# Side-chain swaps in a minibinder against the LWR-salt protein

The surface that the binder covers on its target, the LWR-salt protein from Haloferacales, consists mostly of strands and loops, with hydrophobic side chains lying among charged ones. The binder is a helical protein of 63 residues. All structures and binding effects described here are predicted by computation, and none has been measured.

Target sequence: MQANYVFRVTIRIDPSEVRLDPNTFETICRLPAATPGADGWLFFQHNLWRGDVADADHMRALLTDTLGAEVIEASFSELETDAAYRAALESEIETDLSRFNADSVEAVLHQHLGSSIHIRGSEAISGDE

Starting binder: SAEEVLERLIASFPKLKGNNPEDIREVRELLESPEAQEVMEKYADDKNVQAFFQLIRQALERQ

In silico complex, binder last:
């Protein structure tokens, strides 16, 4: 099972002694999602709110370190997932639902990810609901 | 100049989001040019420049 948190980022290129125009570009950064229940699986709870970045300064620093390049802007695009990961995530949330202060697994996912979940393969999406 | 090629590559990066074969060919040719190689060597110790070349190369490979 595989999933990624997908971010749209703006990167600045500013080599010494040269003034560039343009000096930024936008790209996509994919962060591998931890297996539900493993260390770091609560990334969505700690970093995302209503389908976007909860703390802009923290996320820019995290993505700068991840990419090895200066990230000056970042926005959340989606959780890109297969059906198996989505099912495992839902199961793990349900196991300790009270920790999320929400009435259902669906409410937890919407609260943090919004409607920004993309399941690879339409047939897998249909079969995994 | 080498810096002008770097600026052209940065400006051309958005063209790789589409699937226009002519745009992709033009960016690939620019990236493979001697001037682009000169930029990579001149800024070998600049992490942002090196990351840019890695990312543009990855974007071209997805085509």
């Amino acid at each position: 099972m595989q999933a990624n948190y997908v971010f749209r980022v703006t990167i600045r290129i500013d080599p010494s002694e040269v003034r560039l125009d343009p000096n930024t570009f936008e790209t996509i950064c994919r962060l591998p999602a931890a297996t539900p229940g493993a260390d770091g699986w609560l990334f969505f709870q700690h970093n995302l709110w209503r389908g976007d970045v909860a703390d802009a300064d923290h996320m820019r620093a995290l993505l700068t370190d991840t990419l090895g390049a200066e990230v000056i802007e970042a926005s959340f695009s989606e959780l890109e997932t297969d059906a198996a990961y989505r099912a495992a995530l839902e199961s793990e949330i349900e196991t300790d639902l009270s920790r999320f202060n929400a009435d259902s697994v669906e409410a937890v996912l919407h609260q943090h990810l919004g409607s920004s979940i993309h399941i690879r393969g339409s047939e897998a999406i249909s079969g995994d609901e | 100049s080498a810096e002008e090629v770097l600026e052209r590559l940065i400006a051309s990066f958005p063209k790789l989001k589409g699937n226009n074969p002519e745009d992709i060919r033009e960016v690939r040719e620019l990236l493979e040019s001697p001037e682009a190689q000169e930029v990579m060597e001149k800024y070998a110790d600049d992490k942002n420049v090196q990351a840019f070349f890695q990312l543009i190369r990855q974007a071209l490979e997805r085509q």

Each step alters the baseline, meaning the best design so far, and is judged against it. Swapped residues always belong to the binder.

## Glutamate in place of Ile10

Ile10, in the first helix, packs against the target's Ile13 and Pro22. With glutamate here, predicted binding is greatly diminished. No reliable complex emerges, probably because a charge is costly to bury between nonpolar side chains.

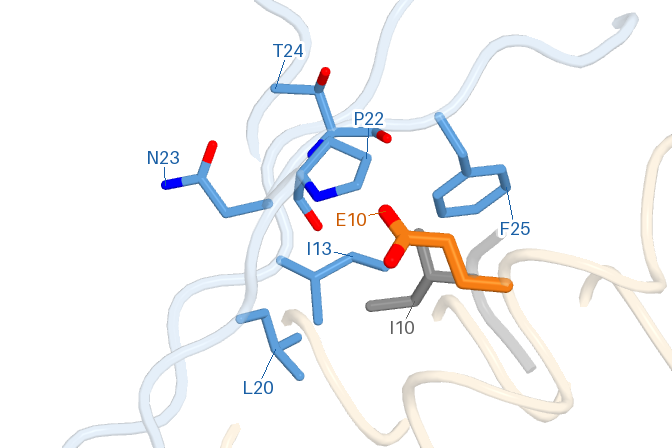
Glutamate in place of Ile10 near target Ile13, Pro22 and Phe25, with the old side chain gray, the new one orange and target residues blue. The close-ups each come from a single predicted structure, whose polar contacts are dashed; the description keeps to bonds found in a majority of the models.

## Glutamine in place of Asn48

Asn48, in the fourth helix, hydrogen-bonds to the backbone of target Glu70. The binder with glutamine is predicted to bind about as avidly as the baseline, and the swap is not kept. The longer amide bonds to the backbone of target Asp14 instead, apparently an even trade.

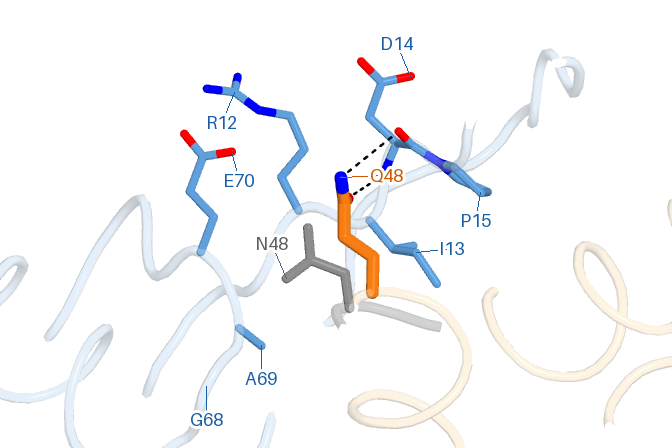
Glutamine in place of Asn48, with target Asp14 and Glu70.

## Tyrosine in place of Phe52

Phe52, in the fourth helix, rests on target Ile13 and Phe25. Given tyrosine, the variant is expected to fall far short of the baseline in binding. Its placement becomes uncertain, suggesting that this hydrophobic site cannot accommodate the added hydroxyl.

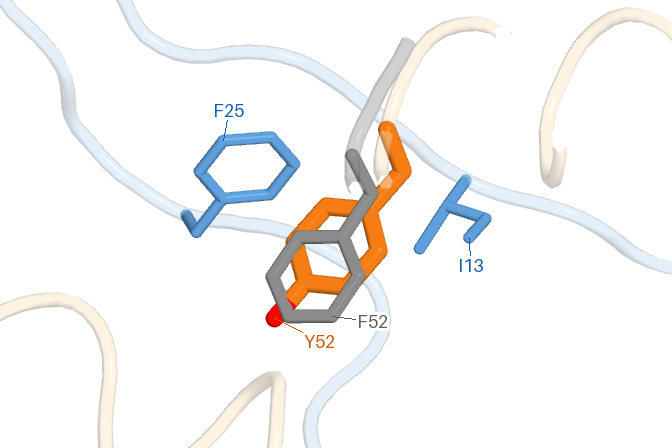
Tyrosine in place of Phe52, beside target Ile13 and Phe25.

## Proline in place of Glu7

Glu7, in the first helix, touches target Leu20 and Asp21 and hydrogen-bonds to the latter's backbone. With proline, the modelled binder may well bind much as before, so glutamate stays. Proline keeps the packing but loses the bond, perhaps offset by a new one from binder Tyr43 to the backbone of target Ser16.

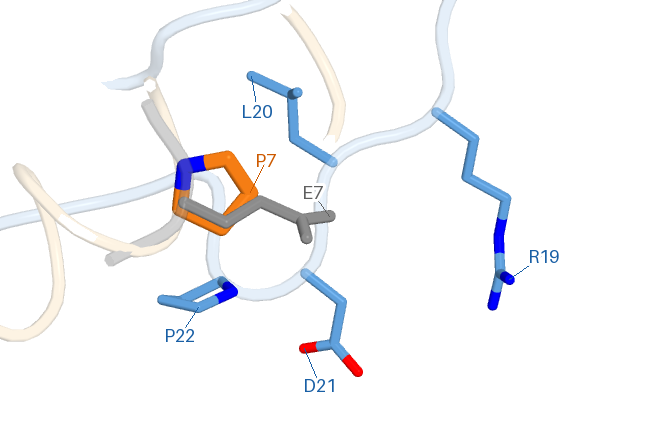
Proline in place of Glu7, with target Leu20 and Asp21.

## Methionine in place of Leu55

Leu55, in the fourth helix, only grazes target Ile11 and Phe25. Methionine enhances predicted binding, and this variant becomes the baseline. The new side chain packs on both residues and on target Leu67, while binder Arg62 no longer lies near the like-charged target Arg30. A better hydrophobic fit or reduced repulsion could contribute.

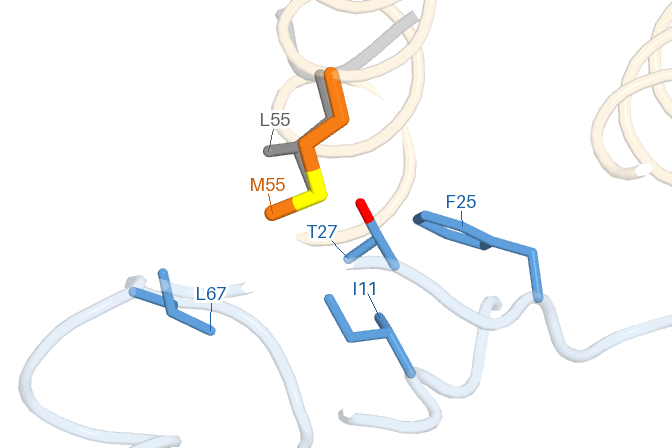
Methionine in place of Leu55, among target Ile11, Phe25 and Leu67.

## Tyrosine in place of Glu7

Glu7 still lies against target Leu20 and Asp21, bonded to the Asp21 backbone. The binder with tyrosine is predicted to bind far less avidly than the baseline. It has no dependable docked position. Since compact proline is tolerated, the ring's bulk is a likelier cause than the lost bond.

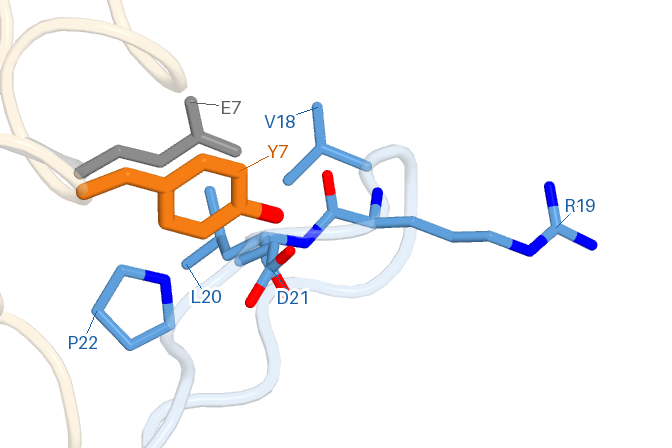
Tyrosine in place of Glu7 near target Leu20 and Asp21, with the variant laid onto the earlier design's pose.

## Leucine in place of Phe52

Phe52 contacts target Ile13 and Phe25. Given leucine, the variant is expected to surpass the baseline in binding, and the swap is carried forward. Leucine keeps both partners, while binder Leu6 reaches target Pro15 and binder Glu7 loses its packing. Taken with the tyrosine result, this suggests a snug nonpolar site that suits a smaller side chain.

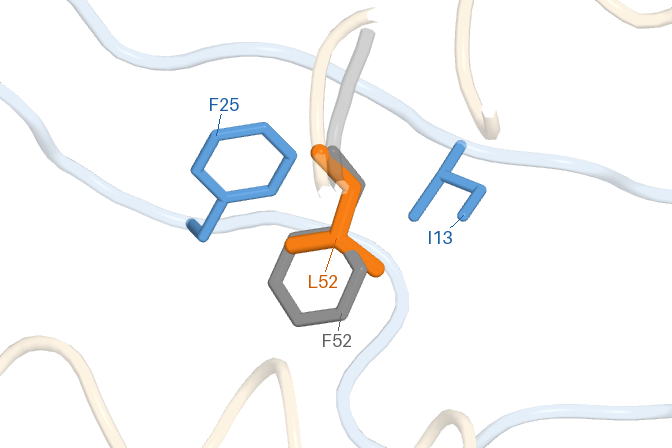
Leucine in place of Phe52, against target Ile13 and Phe25.

## Lysine in place of Ala59

Ala59, in the fourth helix, has no lasting contact with the target. With lysine, the modelled binder may well bind much less avidly. Lysine finds no partner either, and although binder Arg62 loses a contact with target Arg30, the contacts do not explain so large a drop.

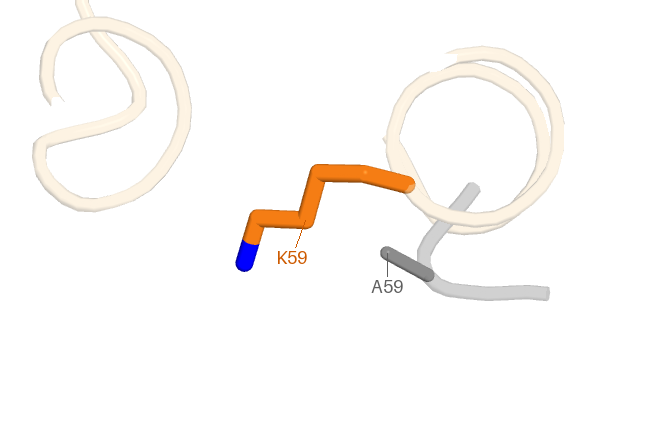
Lysine in place of Ala59, with no target residue close enough to be drawn.

## Histidine in place of Asn48

Asn48 now packs on target Ile13 as well as bonding to the Glu70 backbone. Histidine enhances predicted binding and joins the baseline. It lies along target Ile13, Asp14 and Pro15 and bonds to the Asp14 backbone. Glutamine makes that bond without benefit, so the ring's packing is the more plausible source of the gain.

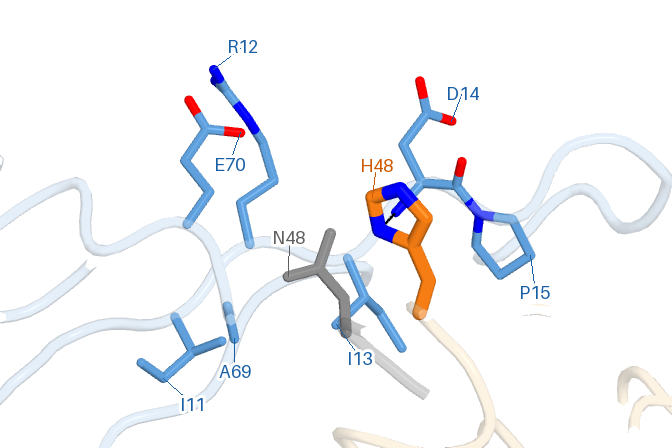
Histidine in place of Asn48, along target Ile13, Asp14 and Pro15.

## Arginine in place of Glu7, tyrosine in place of Asp46 and Ala51

Glu7 meets target Leu20 and Asp21, the loop residue Asp46 touches target Pro15, and Ala51 in the fourth helix brushes target Ala69. The binder with all three swaps is predicted to bind far less avidly than the baseline. No credible arrangement with the target is found. Three larger side chains may crowd the interface, but none can be singled out.

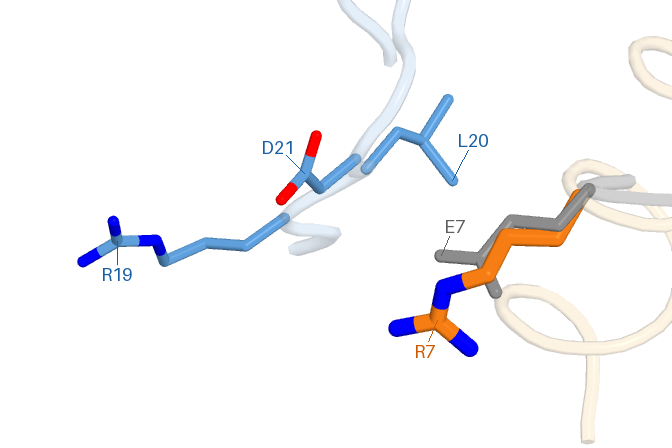
Arginine in place of Glu7, near target Arg19, Leu20 and Asp21.

## Isoleucine in place of Met55

Met55 packs on target Ile11, Phe25 and Leu67. Given isoleucine, the variant is expected roughly to equal the baseline in binding, and methionine is retained. Of those partners, isoleucine keeps only Phe25. The other two therefore seem dispensable, and the contacts do not fully explain methionine's earlier advantage over leucine.

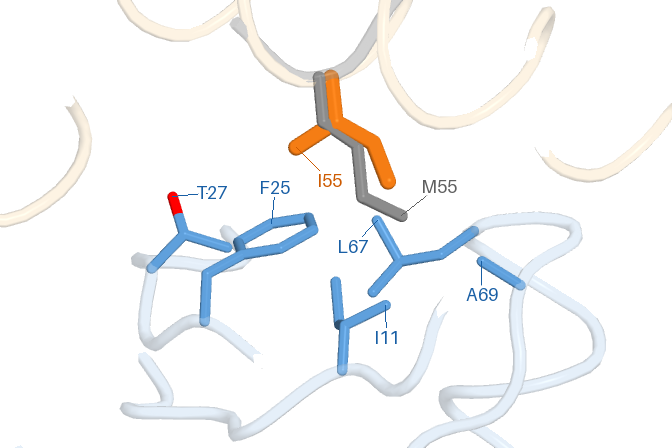
Isoleucine in place of Met55, with target Ile11, Phe25 and Leu67.

## Arginine in place of Ala11

Ala11, in the first helix, makes no consistent target contact in this baseline. With arginine, the modelled binder may well bind far more weakly. Arginine does reach target Pro22, but a long, charged side chain may sit poorly against that nonpolar ring. The contacts alone do not account for the loss.

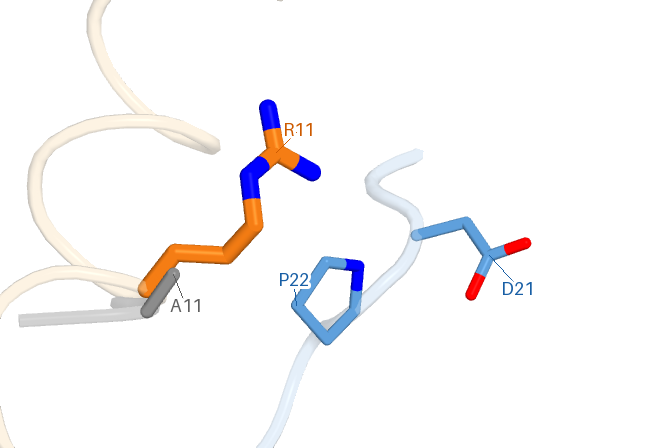
Arginine in place of Ala11, beside target Asp21 and Pro22.

## Lysine in place of Glu3, leucine in place of Ser12, aspartate in place of Lys17

In the first helix, Glu3 touches target Val18 and Arg19, Ser12 has no steady partner, and Lys17 forms a salt bridge with target Glu26. Together the swaps enhance predicted binding, and all three enter the baseline.

Lys3 keeps the Val18 contact and bonds to the Arg19 backbone, while Leu12 stays clear of the target. Asp17 gives up the salt bridge but packs on target Thr27 and Ile28, hydrogen-bonding to Thr27 and the Ile28 backbone. Binder Pro14 also meets target Phe25. The new bonds may outweigh the bridge, though no single swap can be credited.

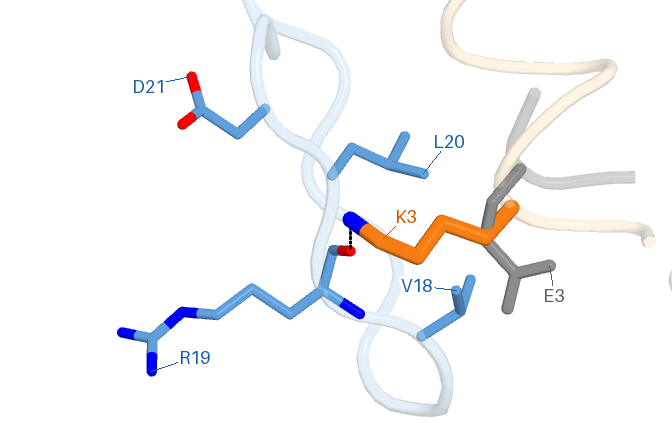
Lysine in place of Glu3, with target Val18 and Arg19.

## Methionine in place of Glu7, phenylalanine in place of Tyr43, proline in place of Ala51

Glu7 spans target Leu20, Asp21 and Pro22, Tyr43 in the third helix rests on target Val18, and Ala51 touches target Ala69. The binder with these swaps is predicted to bind much less avidly than the baseline. Most packing survives, but binder positions 3, 7 and 48 lose their hydrogen bonds to the target backbone. Proline may distort the fourth helix, although the three effects cannot be separated.

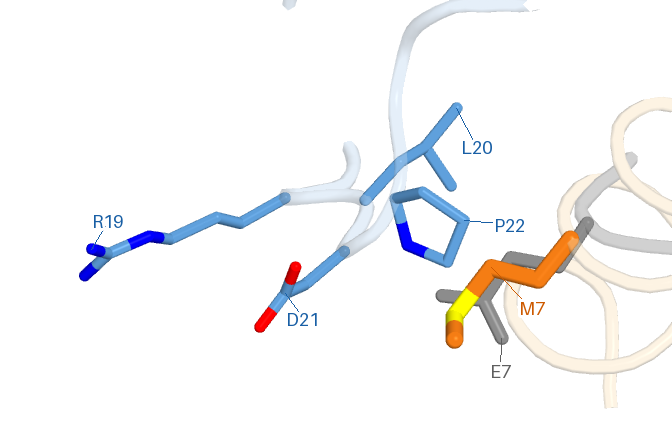
Methionine in place of Glu7, near target Leu20, Asp21 and Pro22.

## Asparagine in place of His48

His48 packs on target Asp14 and Pro15 and bonds to the Asp14 backbone. Given the original asparagine, the variant is expected to fall far below the baseline in binding. Asparagine touches target Ile13 and bonds to the backbones of Arg12 and Glu70, while binder Ile10 and Pro14 lose target Phe25. The histidine ring may therefore help seat the whole binder.

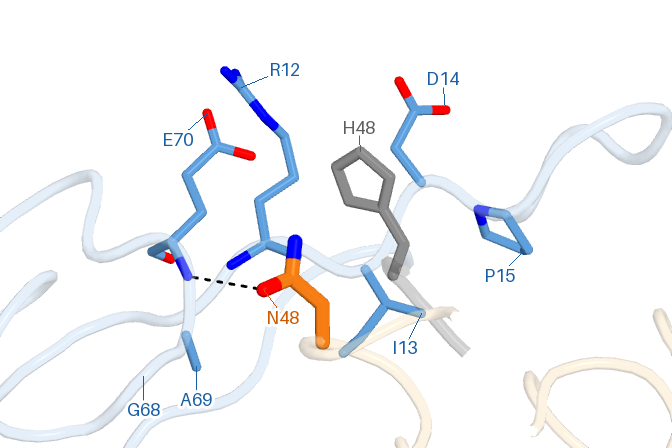
Asparagine in place of His48, with target Arg12, Asp14, Pro15 and Glu70.

## Phenylalanine in place of Asp17

Asp17 hydrogen-bonds to target Thr27 and the Ile28 backbone. With phenylalanine, the modelled binder may well bind far less avidly. The ring touches only Thr27, and binder Pro14 parts from target Phe25. Phenylalanine cannot replace the hydrogen bonds, which probably anchor this edge of the interface.

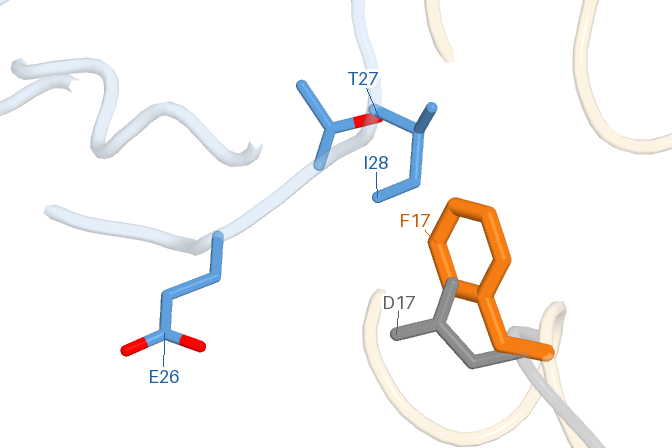
Phenylalanine in place of Asp17 near target Thr27 and Ile28, with the old binder laid onto the new pose.

## The resulting design

The best design carries Lys3, Leu12, Asp17, His48, Leu52 and Met55. It is predicted to bind far better than the starting binder, with a confidently modelled interface.

Final binder: SAKEVLERLIALFPKLDGNNPEDIREVRELLESPEAQEVMEKYADDKHVQALFQMIRQALERQ

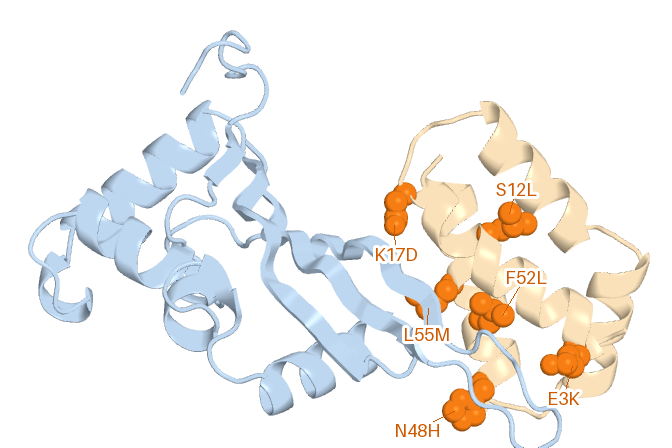
The whole final complex, with the target pale blue, the binder pale orange and side chains that differ from the start as orange spheres.

## What the target wants from a binder

The predictions favor a nonpolar core over target Ile13 and Phe25. Binder Ile10 and Leu52 cover both, with leucine preferred to either aromatic residue tried at 52. Methionine or isoleucine at binder position 55 adds packing on Phe25, as do binder Phe13 and Pro14, which were never varied.

Around this core, the predictions favor polar groups that fit the target's exposed backbone: histidine at binder position 48 against target Asp14 and Pro15, and aspartate at 17 against target Thr27 and Ile28. Binder position 7 accepts glutamate or proline, while the individual value of Lys3 and Leu12 remains unresolved.

They disfavor glutamate at binder position 10, tyrosine at 7 or 52, phenylalanine at 17, and long basic side chains in place of Ala11 or Ala59.